The target was an ABM domain-containing protein from Alphaproteobacteria.

Target sequence: MGNYFISAGIELQQGADRTRAETELRRLVAETRHEPGCNFFEIRQNLQDPDKFTLWESWSDKDALAAHFEMPHTKAYLALNLTQVSYIEELSEIGTGEPGER

Starting minibinder sequence: SSAKSKRKARRTLRKLHRKMRKLRRKIRKVKRKIRKNPGSKKAKKYKKKLRKLLGKLNAAQTHAFYLGVKYFGPKSPADVAALMAALQ

Co-folded model of the target and the binder:
């Protein structure tokens, strides 16, 4: 069974407090790690532009990702409107060709 | 099973798109009300409502972006918006 991988970029909303976003993103990471379908969920801050963050995610399948959006901690973070998504990439192991399917 | 999952995702995207349209209308209304009475007690109440509506819009946009990736692969927010319009 393959993993479903995601790489995403987010950035601070205009006028949002960066320190608040940093705190809430740390909380989001800590809470998301405990989701049953989460293999890993990591966020790093861009050194060239500290208003940008990169997410590196692995989910057991696409249904686990869908469940993530129903979690109270995910909804709470998004409701704060601190960041917005710039890009999302579905990824596979090199050479396997099909995201989340083996 | 894959066809069933895609059909469900399309239905969810259509619901999210309708929700986003309704939220955008409400946001425009609230912004107009704030502009009409700047600094008033009414404007303070509308600013609180605006923050809540923006949060709901952000959640809907983010969910739609992640679902849109499932159909078209890694794309910009513009590509997801085009997908949602095409699902009308």
């Amino acid at each position: 069974m393959g993993n479903y991988f995601i790489s995403a970029g987010i950035e601070l909303q205009q006028g949002a407090d960066r320190t608040r976003a940093e705190t809430e993103l740390r909380r989001l990471v800590a809470e998301t790690r405990h989701e049953p379908g989460c293999n890993f969920f990591e966020i790093r801050q861009n050194l060239q532009d500290p208003d940008k963050f990169t997410l590196w995610e692995s989910w057991s399948d696409k249904d686990a990702l869908a469940a993530h959006f129903e979690m109270p901690h995910t909804k709470a973070y998004l409701a704060l409107n601190l960041t917005q998504v710039s890009y999302i990439e579905e990824l596979s192991e090199i050479g396997t060709g099909e995201p989340g399917e083996r | 099973s894959s066809a069933k999952s895609k059909r469900k995702a399309r239905r969810t995207l259509r619901k999210l798109h309708r929700k986003m349209r309704k939220l955008r209308r409400k946001i425009r209304k609230v912004k107009r009300k704030i502009r009409k009475n700047p600094g008033s007690k009414k404007a303070k109440k509308y600013k609180k409502k605006l923050r809540k509506l923006l949060g709901k819009l952000n959640a809907a946009q983010t969910h739609a972006f992640y679902l849109g990736v499932k159909y078209f692969g890694p794309k910009s927010p513009a590509d997801v918006a085009a997908l949602m319009a095409a699902l009308q």

All structures and binding outcomes described here were computed, and none were measured.

Round 1. The F65Y, Y66F, D79N variant was expected to bind less tightly than the starting design, which was kept. In binder helix 2, Phe65 had lain along target strand residues Val85 to Ile88, while Tyr66 had sat among hydrophobic side chains and hydrogen-bonded to target Glu57. Asp79, in binder helix 3, had no steady partner. Removing the Tyr66 hydroxyl may have hurt, but the variant could not be placed reliably and no mutation could be singled out.

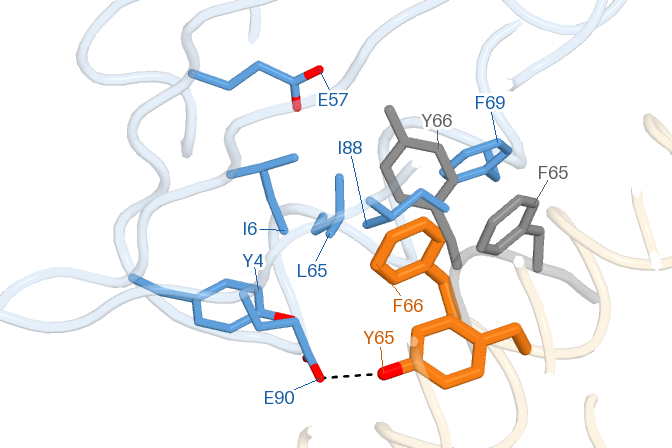
Y66F and F65Y near target Glu57, Phe69 and Ile88, with old side chains gray, new ones orange and target residues blue. Here and below, any dashes link polar atoms that lie close in one sampled model; the discussion ignores those that don't recur across predictions.

Round 2. N58E, F65Y and P74D together were predicted to weaken binding and were dropped. Asn58, in binder helix 2, had hydrogen-bonded to the backbone of target Leu78 and rested against target Asn81. Binder loop residue Pro74 had only grazed target Ile88. Without a dependable model of the new complex, the cause remained open.

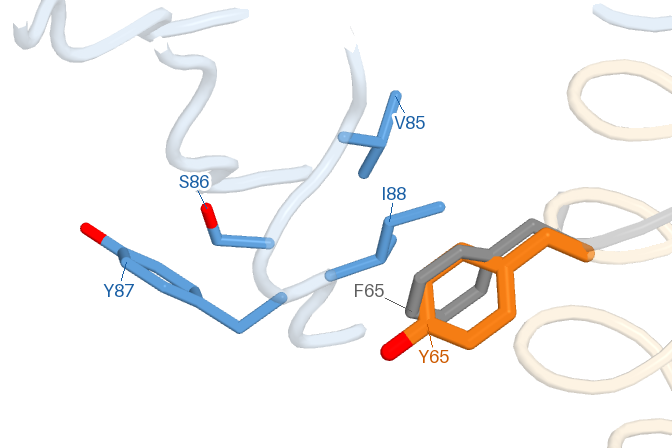
F65Y, overlaid on the earlier pose, beside target Val85, Ser86, Tyr87 and Ile88.

Round 3. For N58Q alone, the computed binding outlook was likely negative, so binder Asn58 stayed. Glutamine carries the same amide one carbon farther out, which may have spoiled the fit beside target Leu78 and Asn81, although the variant's placement was uncertain.

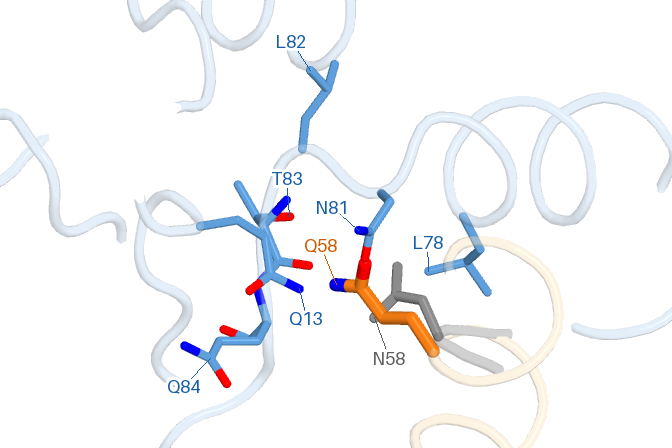
N58Q, overlaid on the earlier pose, near target Leu78, Asn81 and Thr83.

Round 4. L54K was made in binder helix 2, and predicted affinity roughly matched the current lead. The leucine had only brushed target Asn81, suggesting a peripheral site with room for a charge. The lysine's contacts could not be established, and it was not kept.

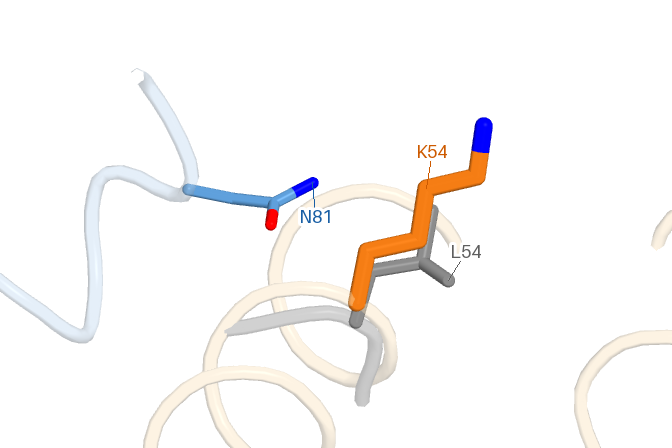
L54K beside target Asn81.

Round 5. With L54T, N58L and F65N in place, the modelled binder appeared to underperform the current lead, which stood. Leucine could not supply the side-chain hydrogen bond of binder Asn58, and asparagine offered the target strand far less nonpolar surface than binder Phe65. Either loss could have mattered, but no trustworthy binding geometry emerged.

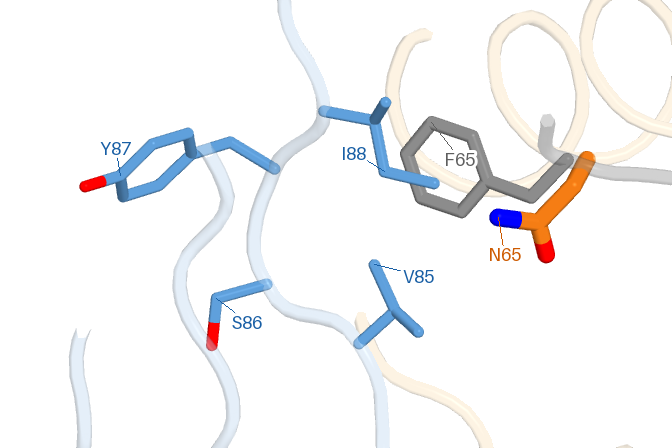
F65N beside target Val85, Ser86, Tyr87 and Ile88.

Round 6. The A59L variant was expected to bind more tightly than the current lead, and it took over. In binder helix 2, Ala59 had touched target Leu78. Leucine kept that contact and also reached Lys75, a turn away on the same target helix. The larger side chain probably covered nonpolar surface, including the lysine's hydrocarbon stem, that alanine had left open.

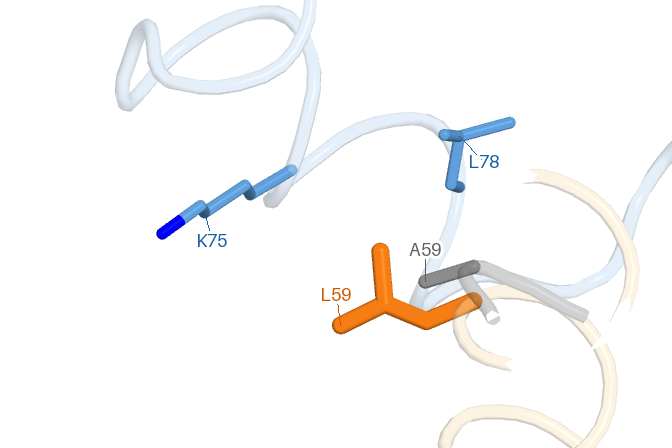
A59L beside target Lys75 and Leu78.

Round 7. K70I was predicted to make binding far stronger and was carried forward with A59L. Lys70, in binder helix 2, had formed a salt bridge with target Asp63 but also lain against the like-charged target Lys62. Isoleucine gave up the bridge, nestled against target Lys62 and Leu65, and made a backbone hydrogen bond to that lysine.

Elsewhere, binder Ser5 gained a hydrogen bond to target Asp63, binder Leu67 met target Ala66, and binder His63 replaced Thr62 against target Phe69. A nonpolar side chain at position 70 seemed to let helix 2 settle better against this target helix.

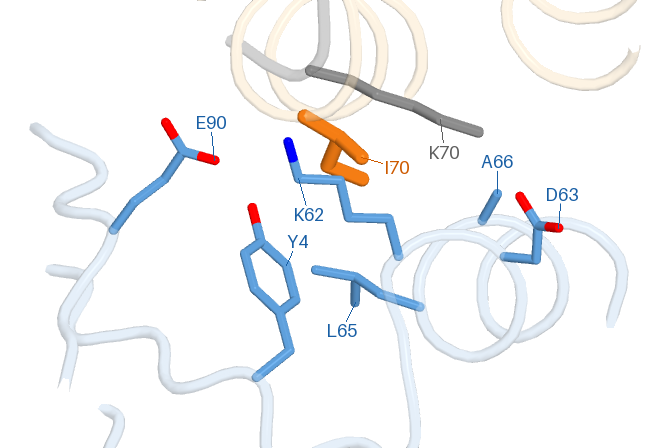
K70I among target Lys62, Asp63, Leu65 and Ala66.

Round 8. For L54K, now tried on the updated lead, the computed outlook was likely neutral, and the lead was unchanged. Leucine and lysine both merely skimmed target Asn81, consistent with a position at the rim of the interface.

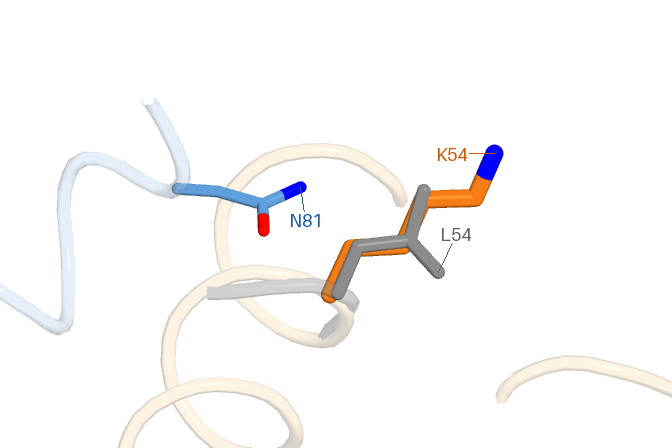
L54K next to target Asn81.

Round 9. G55R, H63Q and G68L were made in binder helix 2, and predicted affinity fell far below the current lead. Binder Arg55 leaned on target Ala79, Gln63 traded packing against target Phe69 for a hydrogen bond to its backbone, and binder Leu68 found no steady partner. Binder Leu67 and Tyr71 lost their respective contacts with target Ala66 and Lys62. Gains elsewhere, including a salt bridge from binder Lys75 to target Glu90, evidently did not compensate. Bulk at the two former glycines may have shifted the helix, but the effects were inseparable, and all three mutations were dropped.

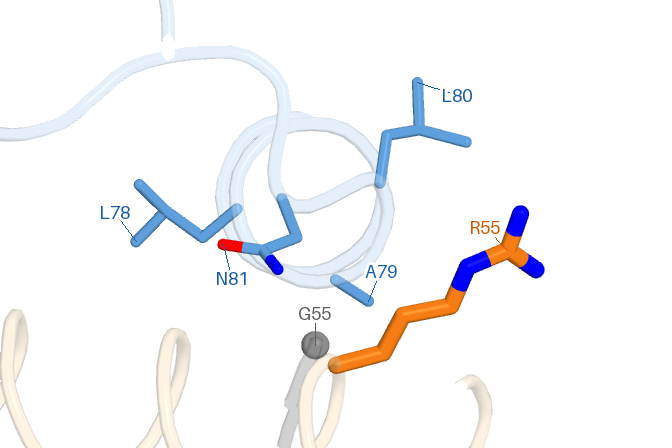
G55R near target Leu78, Ala79 and Asn81.

Round 10. With Q88S in place, the modelled binder appeared to match the current lead, and the mutation was set aside. Neither residue at the binder's C-terminus engaged the target steadily. Binder Lys75 no longer sat close to the like-charged target Arg102, but this brought no evident benefit.

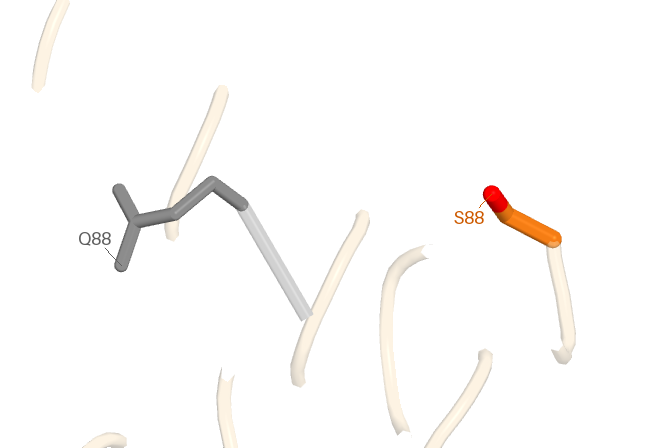
Q88S, with the old binder overlaid on the new pose and no target residue near enough to draw.

Round 11. The N58D variant was expected to bind about as well as the current lead and was not adopted. Binder Asn58 had hydrogen-bonded to the backbones of target Leu78 and Thr83. Aspartate lost both bonds but stayed against target Asn81. Since glutamine had fared worse, albeit on the starting design, size may have mattered more here than hydrogen bonding.

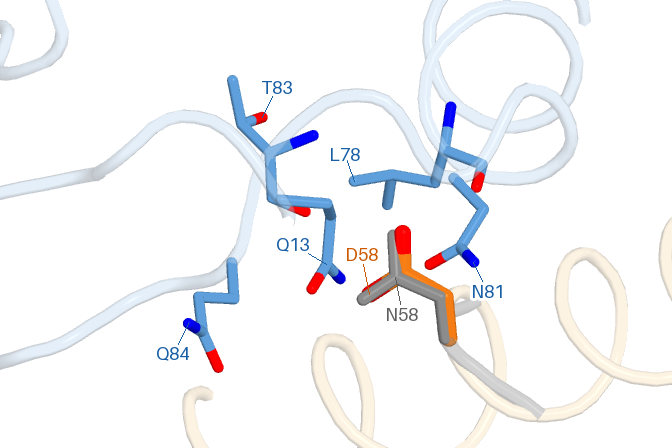
N58D near target Leu78, Asn81 and Thr83.

Round 12. L54K, L87G and Q88S together were predicted to strengthen binding, and all three entered the lead. Binder Lys54 still only grazed target Asn81, and binder positions 87 and 88, at and just beyond the end of helix 3, had no steady target contact. However, binder Met84 now met target Val85, and binder Lys75 again parted from target Arg102. L54K and Q88S had each been neutral alone, which pointed to L87G or to the combination. A looser helix end may have let Met84 settle onto the target strand, but L87G was never tested by itself.

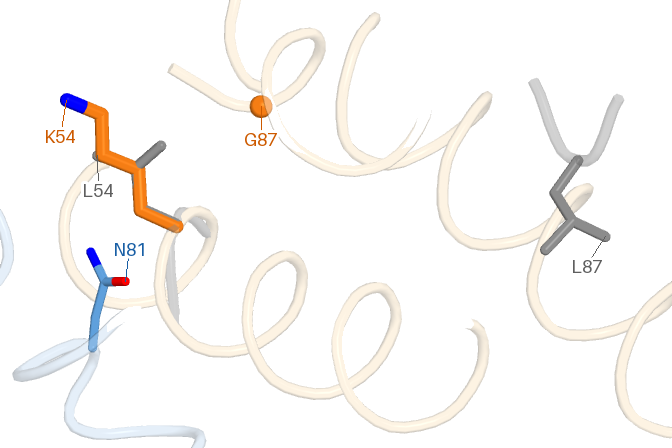
L54K and L87G, shown with target Asn81.

Round 13. For G55L, V69H and I70Y, all in binder helix 2, the computed outlook was strongly negative, and none was kept. Binder Gly55 had lightly touched target Leu78, Ala79 and Asn81, while binder Val69 had rested on target Ile88 and Glu90. Binder Ile70 had fitted against target Lys62 and Leu65. Three larger side chains may have crowded the interface, though the complex was too uncertain to show this.

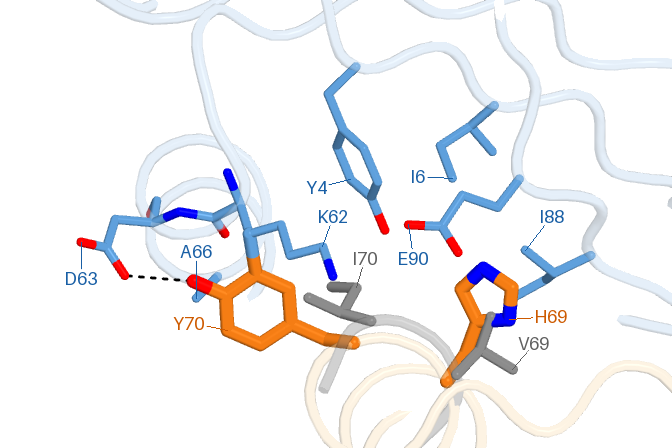
I70Y and V69H near target Lys62, Ala66, Ile88 and Glu90.

Round 14. T62A, I70E and Y71E were made in binder helix 2, and predicted affinity dropped sharply, so the current lead stood. Binder Ala62 kept the threonine's contact with target Leu78 but lost target Val85. Binder Glu70 held on to target Lys62 but lost target Leu65. Binder Tyr71 had lain against target Lys62 and Ala66 and hydrogen-bonded to Asp63, whereas glutamate made no steady contact. The contacts of binder Ser5 and Leu67 also vanished, although binder Tyr66 and Val80 gained packing. Lost nonpolar surface and two new acids near target Asp63 were plausible joint causes.

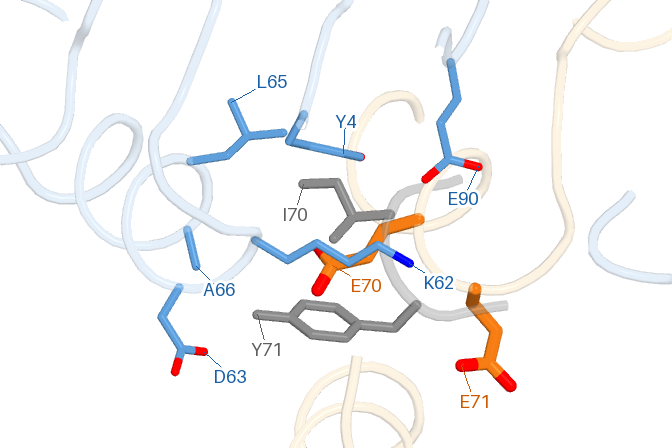
I70E and Y71E near target Lys62, Asp63, Leu65 and Ala66.

Round 15. With F65Y in place, the modelled binder appeared to equal the current lead, which was retained. Tyrosine preserved the ring's contacts with target Val85 and Ile88 and added target Tyr87. The strand seemed to accept either aromatic residue, hinting that the accompanying mutations had caused the losses in rounds 1 and 2, though the background differed.

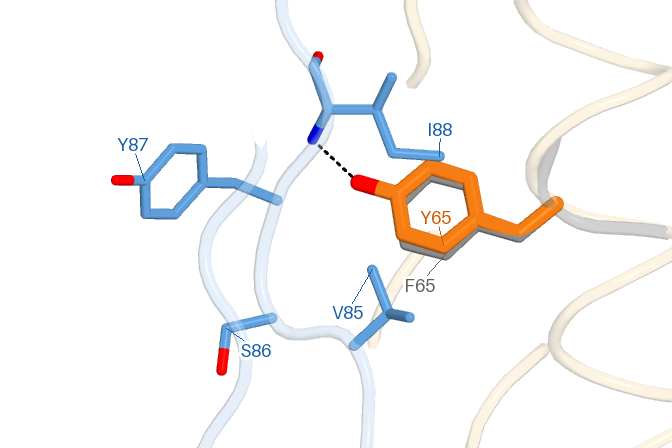
F65Y beside target Val85, Tyr87 and Ile88.

Round 16. The H63R variant was expected to bind less tightly than the current lead and was dropped. In binder helix 2, arginine kept the histidine's contact with target Phe69 and added a salt bridge to target Glu70. However, binder Tyr66 lost its hydrogen bond to target Glu57, and binder Leu67 left target Ala66. Accommodating the long side chain may have disturbed interactions worth more than the new ion pair.

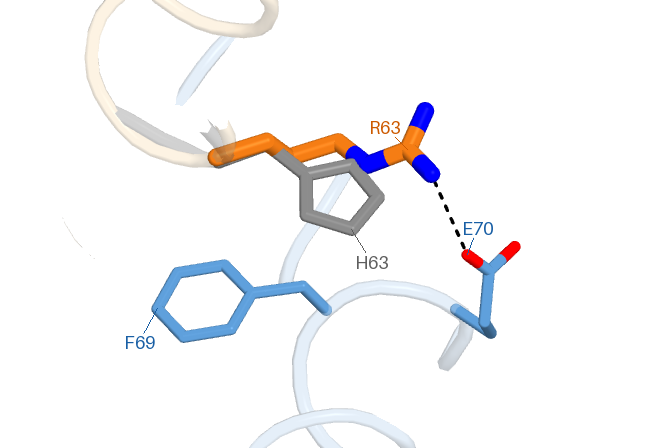
H63R beside target Phe69 and Glu70.

The best design overall came from round 12 and carried L54K, A59L, K70I, L87G and Q88S. It was predicted to bind far better than the start, and its interface was modelled with confidence.

Final sequence: SSAKSKRKARRTLRKLHRKMRKLRRKIRKVKRKIRKNPGSKKAKKYKKKLRKLKGKLNLAQTHAFYLGVIYFGPKSPADVAALMAAGS

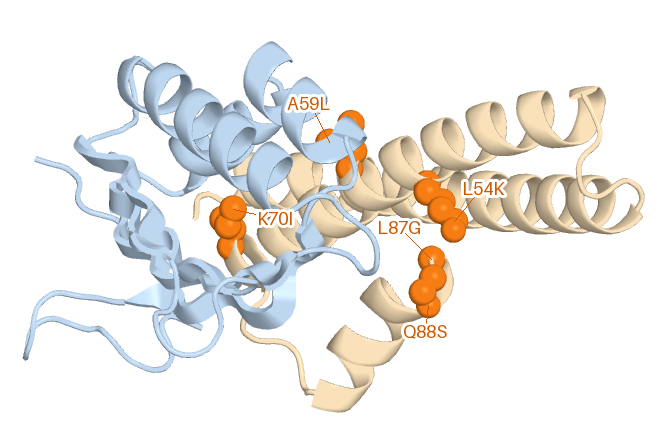
The final complex, with the target pale blue, the binder pale orange and side chains that differ from the start as orange spheres.

The predictions favored a binder whose helix 2 laid a largely nonpolar face across the target's helices and strands. The clearest gains came from leucine at binder position 59, against target Lys75 and Leu78, and especially isoleucine at 70, against target Lys62 and Leu65. Binder position 58 suited a short asparagine or aspartate, 63 favored histidine over arginine, and 65 accepted phenylalanine or tyrosine. Binder Tyr66 and Tyr71 combined packing with hydrogen bonds to target Glu57 and Asp63, respectively. Binder Ser5, Thr62, Leu67, Val69 and Met84 completed the interface, though neither these nor the two tyrosines were mutated alone. Binder positions 54 and 88 tolerated the polar replacements tried.

The predictions disfavored a longer side chain at binder position 58 and a salt bridge gained at the expense of neighboring contacts. On the weaker evidence of combined mutations, they also argued against bulk at binder positions 55, 68 and 69, a small polar residue at 65, removal of the Tyr66 hydroxyl, tyrosine at 70, and acids at 70 and 71.